# Fitting a nanobody to a stress-response A/B barrel protein

A tryptophan sits on a loop between a helix and a strand in the target, a bacterial stress-response A/B barrel domain-containing protein. Its broad ring borders a site of nonpolar strand residues and a helical face dotted with lysines and glutamates. All structures here are computed, and every statement about binding is a prediction drawn from a modeled interface, not a measurement.

Target sequence: MERRKFIVSTAIAAISTGAMANVLGSEPLVNTEKKFYNHYLLFWLKKDLSEKQVEDFAQFFRDLSKLPYLKSIHYGKPANSSPRAVLDNSFSYNVVMTFDSLDDLETYGKLPEHLAIVKKYSVFWDKMQVHDSVLI

Starting nanobody: QLQLVETGGGLVKPGGSLRLSCVVSGFNVTNFGMAWVRQAPGKELEWVSSINAGSGRTYYEDSVKGRFTISTDNAKNTLYLQMSSLKPEDTAVYYCARGLYYLDFFDYWGQGTQVTVSS

Predicted complex (target, then binder):
Amino acid sequence: MERRKFIVSTAIAAISTGAMANVLGSEPLVNTEKKFYNHYLLFWLKKDLSEKQVEDFAQFFRDLSKLPYLKSIHYGKPANSSPRAVLDNSFSYNVVMTFDSLDDLETYGKLPEHLAIVKKYSVFWDKMQVHDSVLI
Amino acid sequence: QLQLVETGGGLVKPGGSLRLSCVVSGFNVTNFGMAWVRQAPGKELEWVSSINAGSGRTYYEDSVKGRFTISTDNAKNTLYLQMSSLKPEDTAVYYCARGLYYLDFFDYWGQGTQVTVSS
Repeated sequence: MERRKFIVSTAIAAISTGAMANVLGSEPLVNTEKKFYNHYLLFWLKKDLSEKQVEDFAQFFRDLSKLPYLKSIHYGKPANSSPRAVLDNSFSYNVVMTFDSLDDLETYGKLPEHLAIVKKYSVFWDKMQVHDSVLI
Repeated sequence: QLQLVETGGGLVKPGGSLRLSCVVSGFNVTNFGMAWVRQAPGKELEWVSSINAGSGRTYYEDSVKGRFTISTDNAKNTLYLQMSSLKPEDTAVYYCARGLYYLDFFDYWGQGTQVTVSS
């Protein structure tokens, strides 16, 4: 499903059939439901960290959770679900942060405290990936 | 090993100019977002500017727009910050950082270079 279809095509559904038609003319009214955004990250920590250091890394997410503009945060480690060909348990931690808007995501990322927290914990990881999505 | 090494800092008078360089090894700058982040004495970190080196799209914090220019030299794998019309409030340690976008984490940081703007 294309995100643009929700944004572009959606001024349609509620054209009044009465005499009180508004500026939208012949296009259906868009039902612009409030959309939320997931900021989803995967972290691969350095292999030479001790078990304690790997556990201590969870503090990164607790520190992030205290900052403004963040709607919600949930983080974890790979689950011990049944092995499958499509199961990728290679990551060390993942996190899903949810925001009310892309502007909030941008503002969150530029917070001085956010920058400081990221700099402090960036020495723990070898790699990370980011997947941003709009919830539908 | 990924490395980001900043150079080009120094002492400059108000109204002056400096060009900061960040030499990158271990990855190709064209495949990533890159940024400058600064920290003034006793202050918190402040994002300054970002570039998506692949697309050439640039982003600036409001107080530096029109005075600073971020760029890359892809052949040298190097990020630049051209600073003009420098003010005392631009005094800071300037860090080069790798970020996928201005919306994302900066996953690698350099050690910083000092810029001092004073009479």

In the starting model, the binder's CDR3 loop reaches target L41, V118, W125 and M128, while binder framework residues E44, L45, Y95 and W109 lie along the helix from target P112 to K119. Each round makes substitutions in the working design, the best binder predicted so far.

## CDR3 and the nonpolar pocket

Round 1 tests D104→R/F105→H. Binder D104 grazes target H39 and V130, while F105 occupies a pocket formed by target L41, F43, F60, L64, M97, H114, V118 and M128. Predicted binding is weaker, and the starting design stays. The variant cannot be placed reliably on the target. A polar histidine may suit this pocket poorly, but the charge reversal beside it could also be responsible.

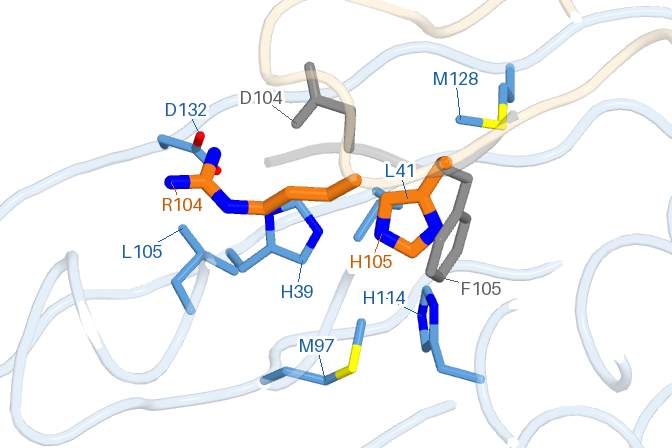
D104→R/F105→H laid onto the earlier pose, with old side chains in gray, new ones in orange, and target residues including H39, L41 and M128 in blue. Throughout, dashed lines are the polar contacts of just the one model drawn; some don't hold up in repeat predictions, and the text doesn't count them.

Round 2 tests R57→K/F106→Y. Binder R57, in CDR2, has no lasting contact, and F106 rests on target L115. Predicted binding is essentially unchanged, and neither substitution is kept. K57 remains free, Y106 still meets target L115, and binder Y102 gains contact with target K110. The added hydroxyl appears to offer little.

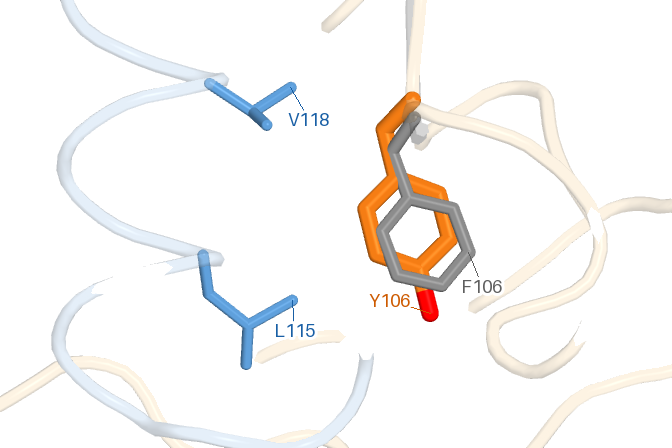
F106→Y beside target L115 and V118.

Round 3 replaces the same ring on target L115 with F106→L. The variant is expected to be a stronger binder and becomes the working design. L106 makes only light contact with target L115, V118 and S122. A smaller aliphatic side chain may sit more easily against the helix, although these contacts alone do not explain the gain.

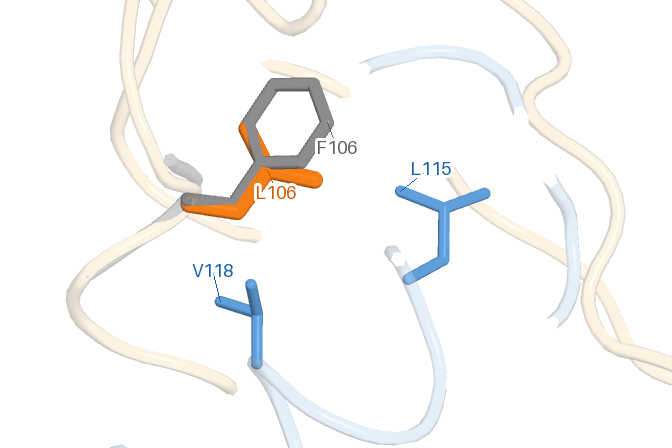
F106→L beside target L115 and V118.

## The pocket and its flanks

Round 4 tests L103→Q/D107→I. Binder L103 brushes target H39 and D132. Binder D107 lies against target W125 and M128, and its backbone hydrogen-bonds to W125. The pair is expected to hurt greatly and is discarded. No dependable pose emerges. Adding polarity at 103 or replacing aspartate with a branched hydrophobe at 107 could unsettle the loop, and the effects cannot be separated.

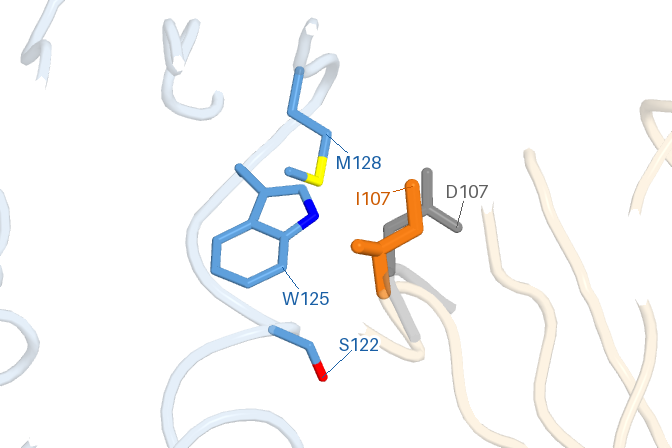
D107→I near target S122, W125 and M128.

Round 5 makes V29→I/Y102→D. Binder V29, in CDR1, has no regular partner, whereas Y102 leans on target E106. The variant is expected to be a weaker binder and is set aside. Its placement is uncertain. Repulsion between the new aspartate and the target glutamate is plausible, though the CDR1 substitution may contribute.

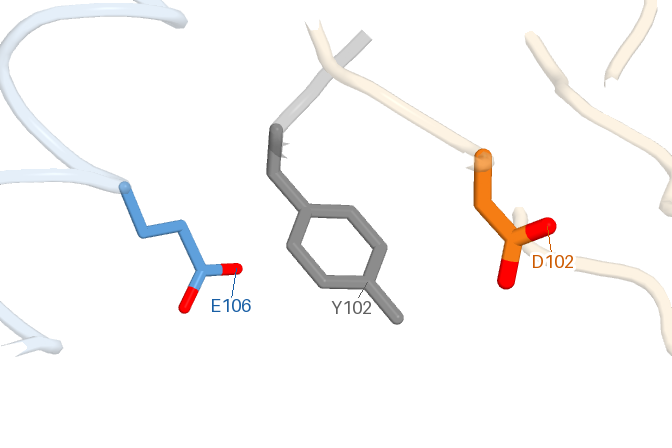
Y102→D laid onto the earlier pose, beside target E106.

Round 6 tests Y101→N, removing a CDR3 ring that lies over target G109 and K110. Predicted binding is weaker, so the tyrosine stays. The model finds no convincing arrangement for the complex, suggesting that the ring helps seat this version of the loop.

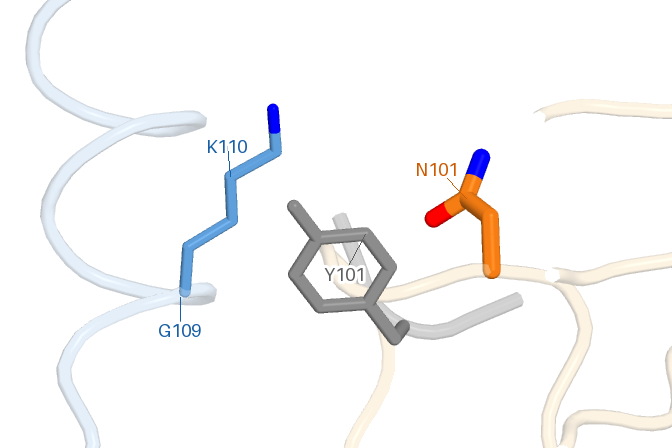
Y101→N near target G109 and K110.

Round 7 makes F105→I, where the phenylalanine reaches target L41, F43, F60, M97, H114, V118 and M128. Predicted binding is about the same, and the working design keeps F105. Isoleucine holds on to target L41, V118 and M128 but gives up the rest. Nonpolar contact with this part of the pocket may therefore be sufficient.

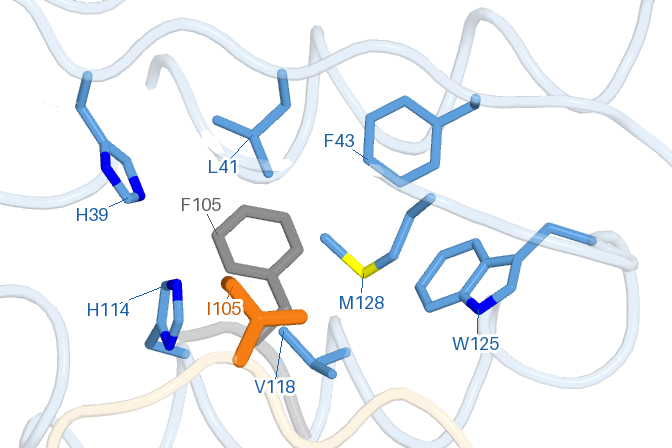
F105→I among target residues including L41, F43, H114, V118 and M128.

Round 8 tries Y101→H, another replacement for the tyrosine over target G109 and K110. It is expected to hurt and is not retained. No trustworthy pose is available, but a smaller, more polar ring apparently cannot stand in for tyrosine in this setting.

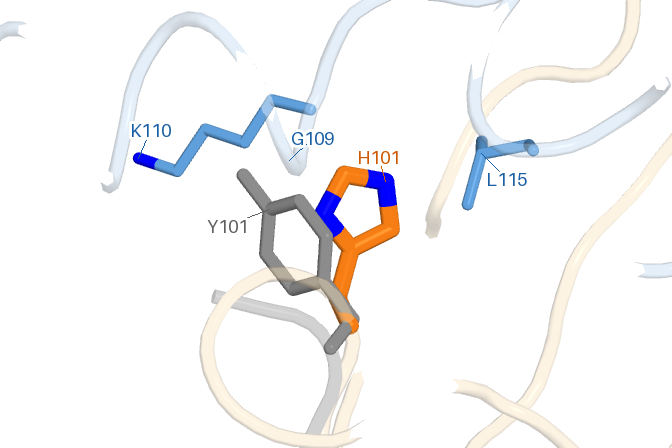
Y101→H near target G109, K110 and L115.

## CDR3 along the tryptophan loop and helix

Round 9 combines Y101→N/Y108→R. Binder Y101 covers target G109 and K110, and Y108 hydrogen-bonds to the backbone of target D126. Predicted binding is stronger, and both substitutions enter the working design.

N101 has no persistent contact, while R108 hydrogen-bonds to the backbone of target S122 and W125. Binder D107 moves its backbone hydrogen bond from target W125 to S122 and forms a different bond to W125, and binder L45 loses target K119. Because Y101→N alone is expected to hurt, the gain points to arginine, whose several hydrogen-bond donors probably suit the backbone carbonyls at the helix end.

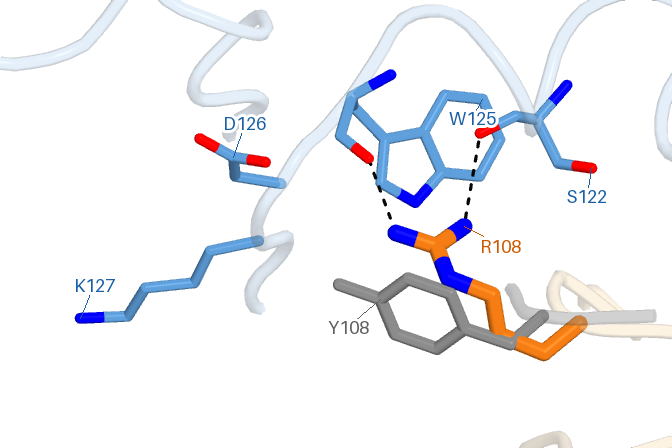
Y108→R beside target S122, W125, D126 and K127.

Round 10 tests L103→I/F105→L. Binder L103 now skims target L105 and E106, while binder F105 contacts target L41, F43, F60, H114, V118, W125 and M128. The pair is expected to help and is carried forward. The nanobody shifts, bringing its I103 against target K110 and its L105 against target L41, V118 and M128. A smaller pocket residue may let the loop settle differently, but neither substitution can be credited alone.

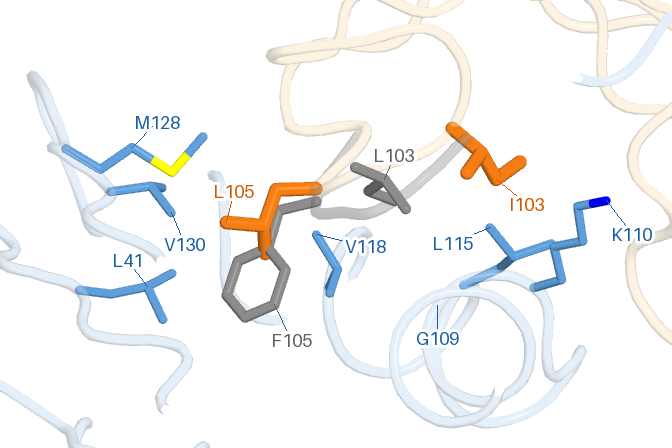
L103→I/F105→L among target residues including L41, K110, V118 and M128.

Round 11 makes R108→L, replacing the arginine bonded to the backbone of target S122 and W125. The variant is expected to be a much weaker binder and is dropped. Leucine finds no stable contact. Its side chain cannot donate hydrogen bonds, which likely accounts for the loss.

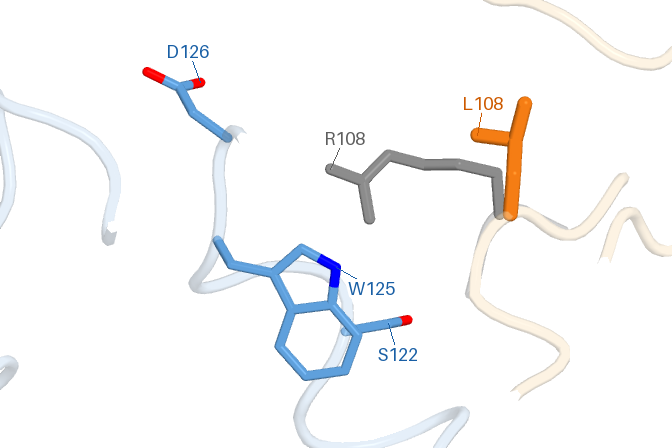
R108→L near target S122, W125 and D126.

## CDR2 and the edges of the CDR3 footprint

Round 12 tests R57→S in CDR2, where the binder's arginine now lies near the like-charged target R4. Predicted binding hardly moves, and R57 remains. Serine makes no consistent contact. Removing the positive charge brings no evident benefit, so any repulsion here is probably mild.

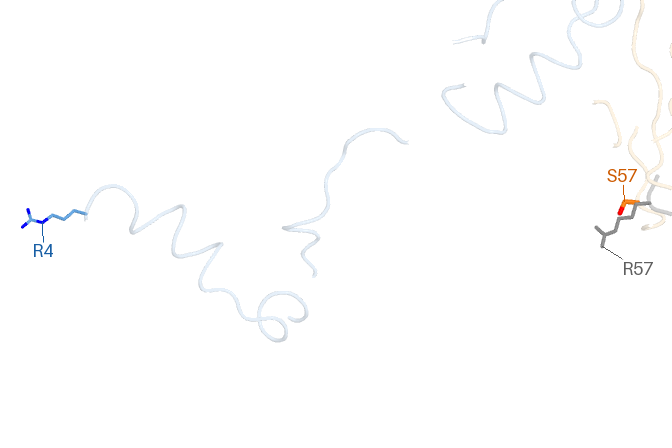
R57→S near target R4.

Round 13 makes Y102→S/L106→F. Binder Y102 hydrogen-bonds to target E106 and lies against both E106 and K110, while binder L106 meets target L115. Predicted binding is weaker, and the pair is rejected. S102 loses the tyrosine's contacts, whereas F106 still reaches target L115. Binder D104 picks up target G109, and binder L100 loses target V130. Both substitutions may contribute, since one removes a hydrogen bond and the other reverses round 3.

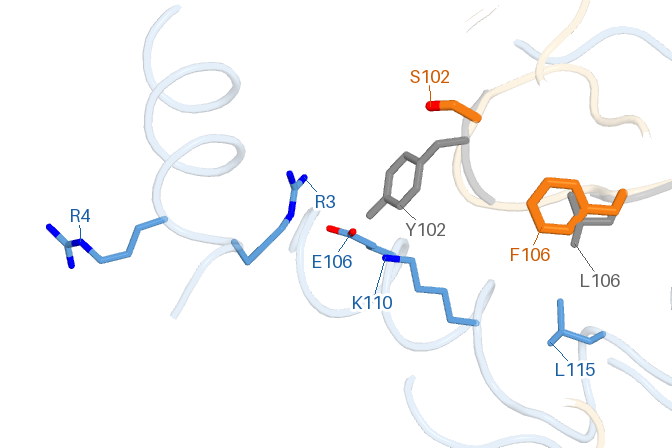
Y102→S/L106→F with target R3, R4, E106, K110 and L115.

Round 14 tests D107→P/R108→E. Both original residues hydrogen-bond to target S122 and W125, and D107 also rests against target W125 and M128. The substitutions are expected to hurt severely and are not kept. The complex has no well-defined pose. Proline lacks a backbone NH and constrains the loop, while glutamate cannot donate to carbonyls and may be repelled by target D126. Either could disrupt the network.

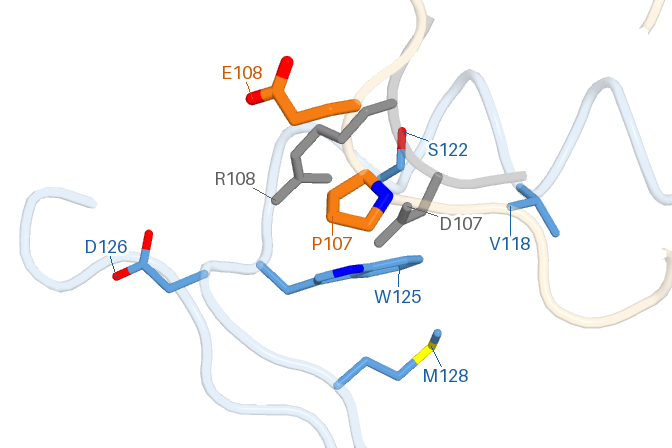
D107→P/R108→E near target V118, S122, W125, D126 and M128.

Round 15 makes T58→P at a CDR2 position in glancing contact with target E2. Predicted binding is comparable, and the working design retains threonine. Proline has no sustained contact, suggesting that this peripheral touch contributes little.

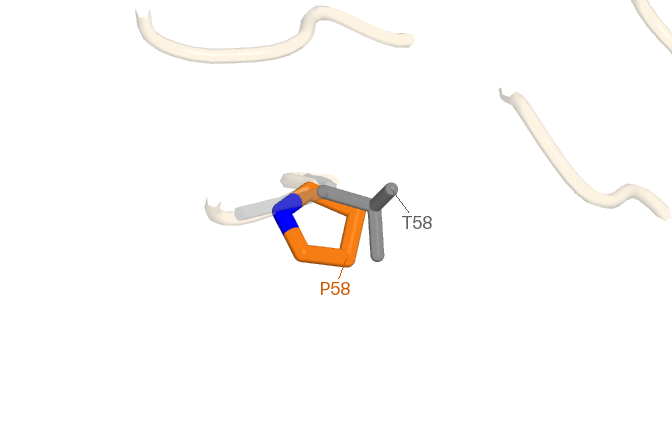
T58→P, with no target residue close enough to be drawn.

Round 16 tests R108→Y, putting the starting residue in place of the arginine that bridges the backbone of target S122 and W125. Predicted binding is far weaker, so arginine stays. Y108 only grazes target W125 and D126. Binder L106 also loses its packing against target L115, and D107 loses a hydrogen bond to target W125. Arginine thus appears to position its neighbors as well as making its own bonds.

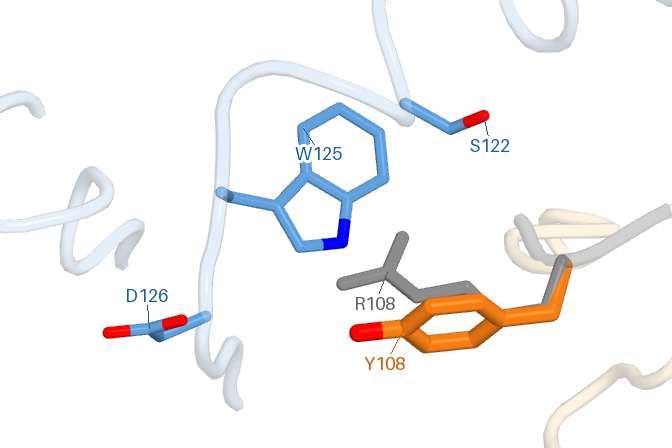
R108→Y beside target S122, W125 and D126.

Round 17 combines R57→S/R108→Y, changing the arginine near target R4 and the one bonded to target S122 and W125. This variant is expected to be a far weaker binder and is discarded. In a shifted pose, S57 is free, Y108 bonds to the backbone of target D126, and binder Y95 meets target K119. However, binder L106 loses target L115, and D107 loses its bonds to target S122 and W125. Rounds 12 and 16 point to the replacement of R108 as the likely cause.

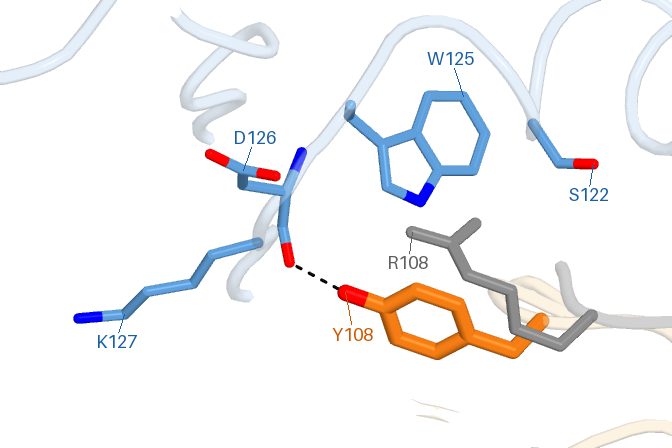
R108→Y with target S122, W125, D126 and K127.

Round 18 tests Y59→S, removing a CDR2 ring that rests on target R4. Predicted binding stays about level, and the substitution is not adopted. S59 lightly touches target K110, and binder Y102 loses its hydrogen bond to target E106. Neither that bond nor the contact with target R4 seems essential.

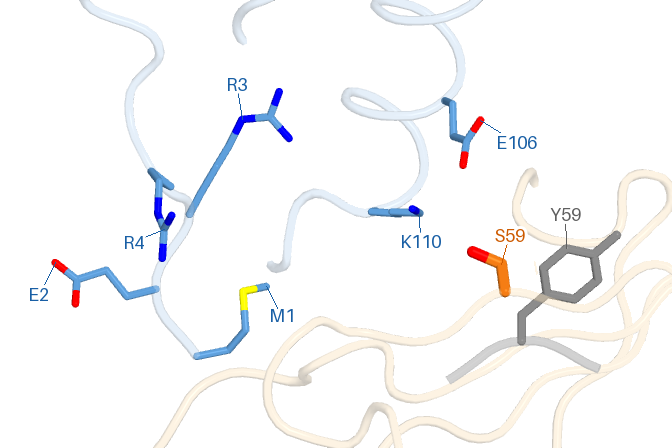
Y59→S near target residues including R4, E106 and K110.

## The whole interface

The best design overall is the working design from round 10, which carries Y101→N/L103→I/F105→L/F106→L/Y108→R. It is expected to be a much stronger binder than the starting nanobody, although its interface is modeled with only moderate confidence.

Final nanobody: QLQLVETGGGLVKPGGSLRLSCVVSGFNVTNFGMAWVRQAPGKELEWVSSINAGSGRTYYEDSVKGRFTISTDNAKNTLYLQMSSLKPEDTAVYYCARGLNYIDLLDRWGQGTQVTVSS

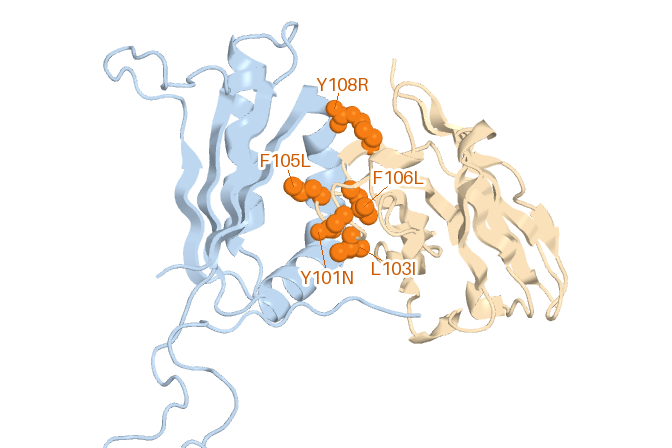
The final complex, with the target in pale blue, the binder in pale orange, and side chains that differ from the start as orange spheres.

The predictions favor a binder whose CDR3 combines backbone recognition with compact nonpolar packing. The clearest preference is arginine at binder position 108, bonded to the backbone of target S122 and W125, with binder D107 engaging the same residues. Binder position 105 suits a hydrophobic side chain against target L41, V118 and M128, and it need not be aromatic. At binder position 106, leucine is favored over a ring beside target L115.

Binder Y102 and I103 cover the region of target E106 and K110, though both positions are tested only in pairs. Binder Y101 is preferred while 108 is tyrosine, but asparagine is accommodated alongside R108. The framework contacts along the helix remain untested, and the substitutions tried at CDR2 positions 57 to 59 make little predicted difference in themselves.

Above all, the predictions argue against replacing binder R108 with leucine or tyrosine. With less certainty, because the evidence comes from paired substitutions, they also disfavor glutamate at 108, isoleucine or proline at 107, small polar residues at 102, arginine at 104, and polar side chains at 103 or 105.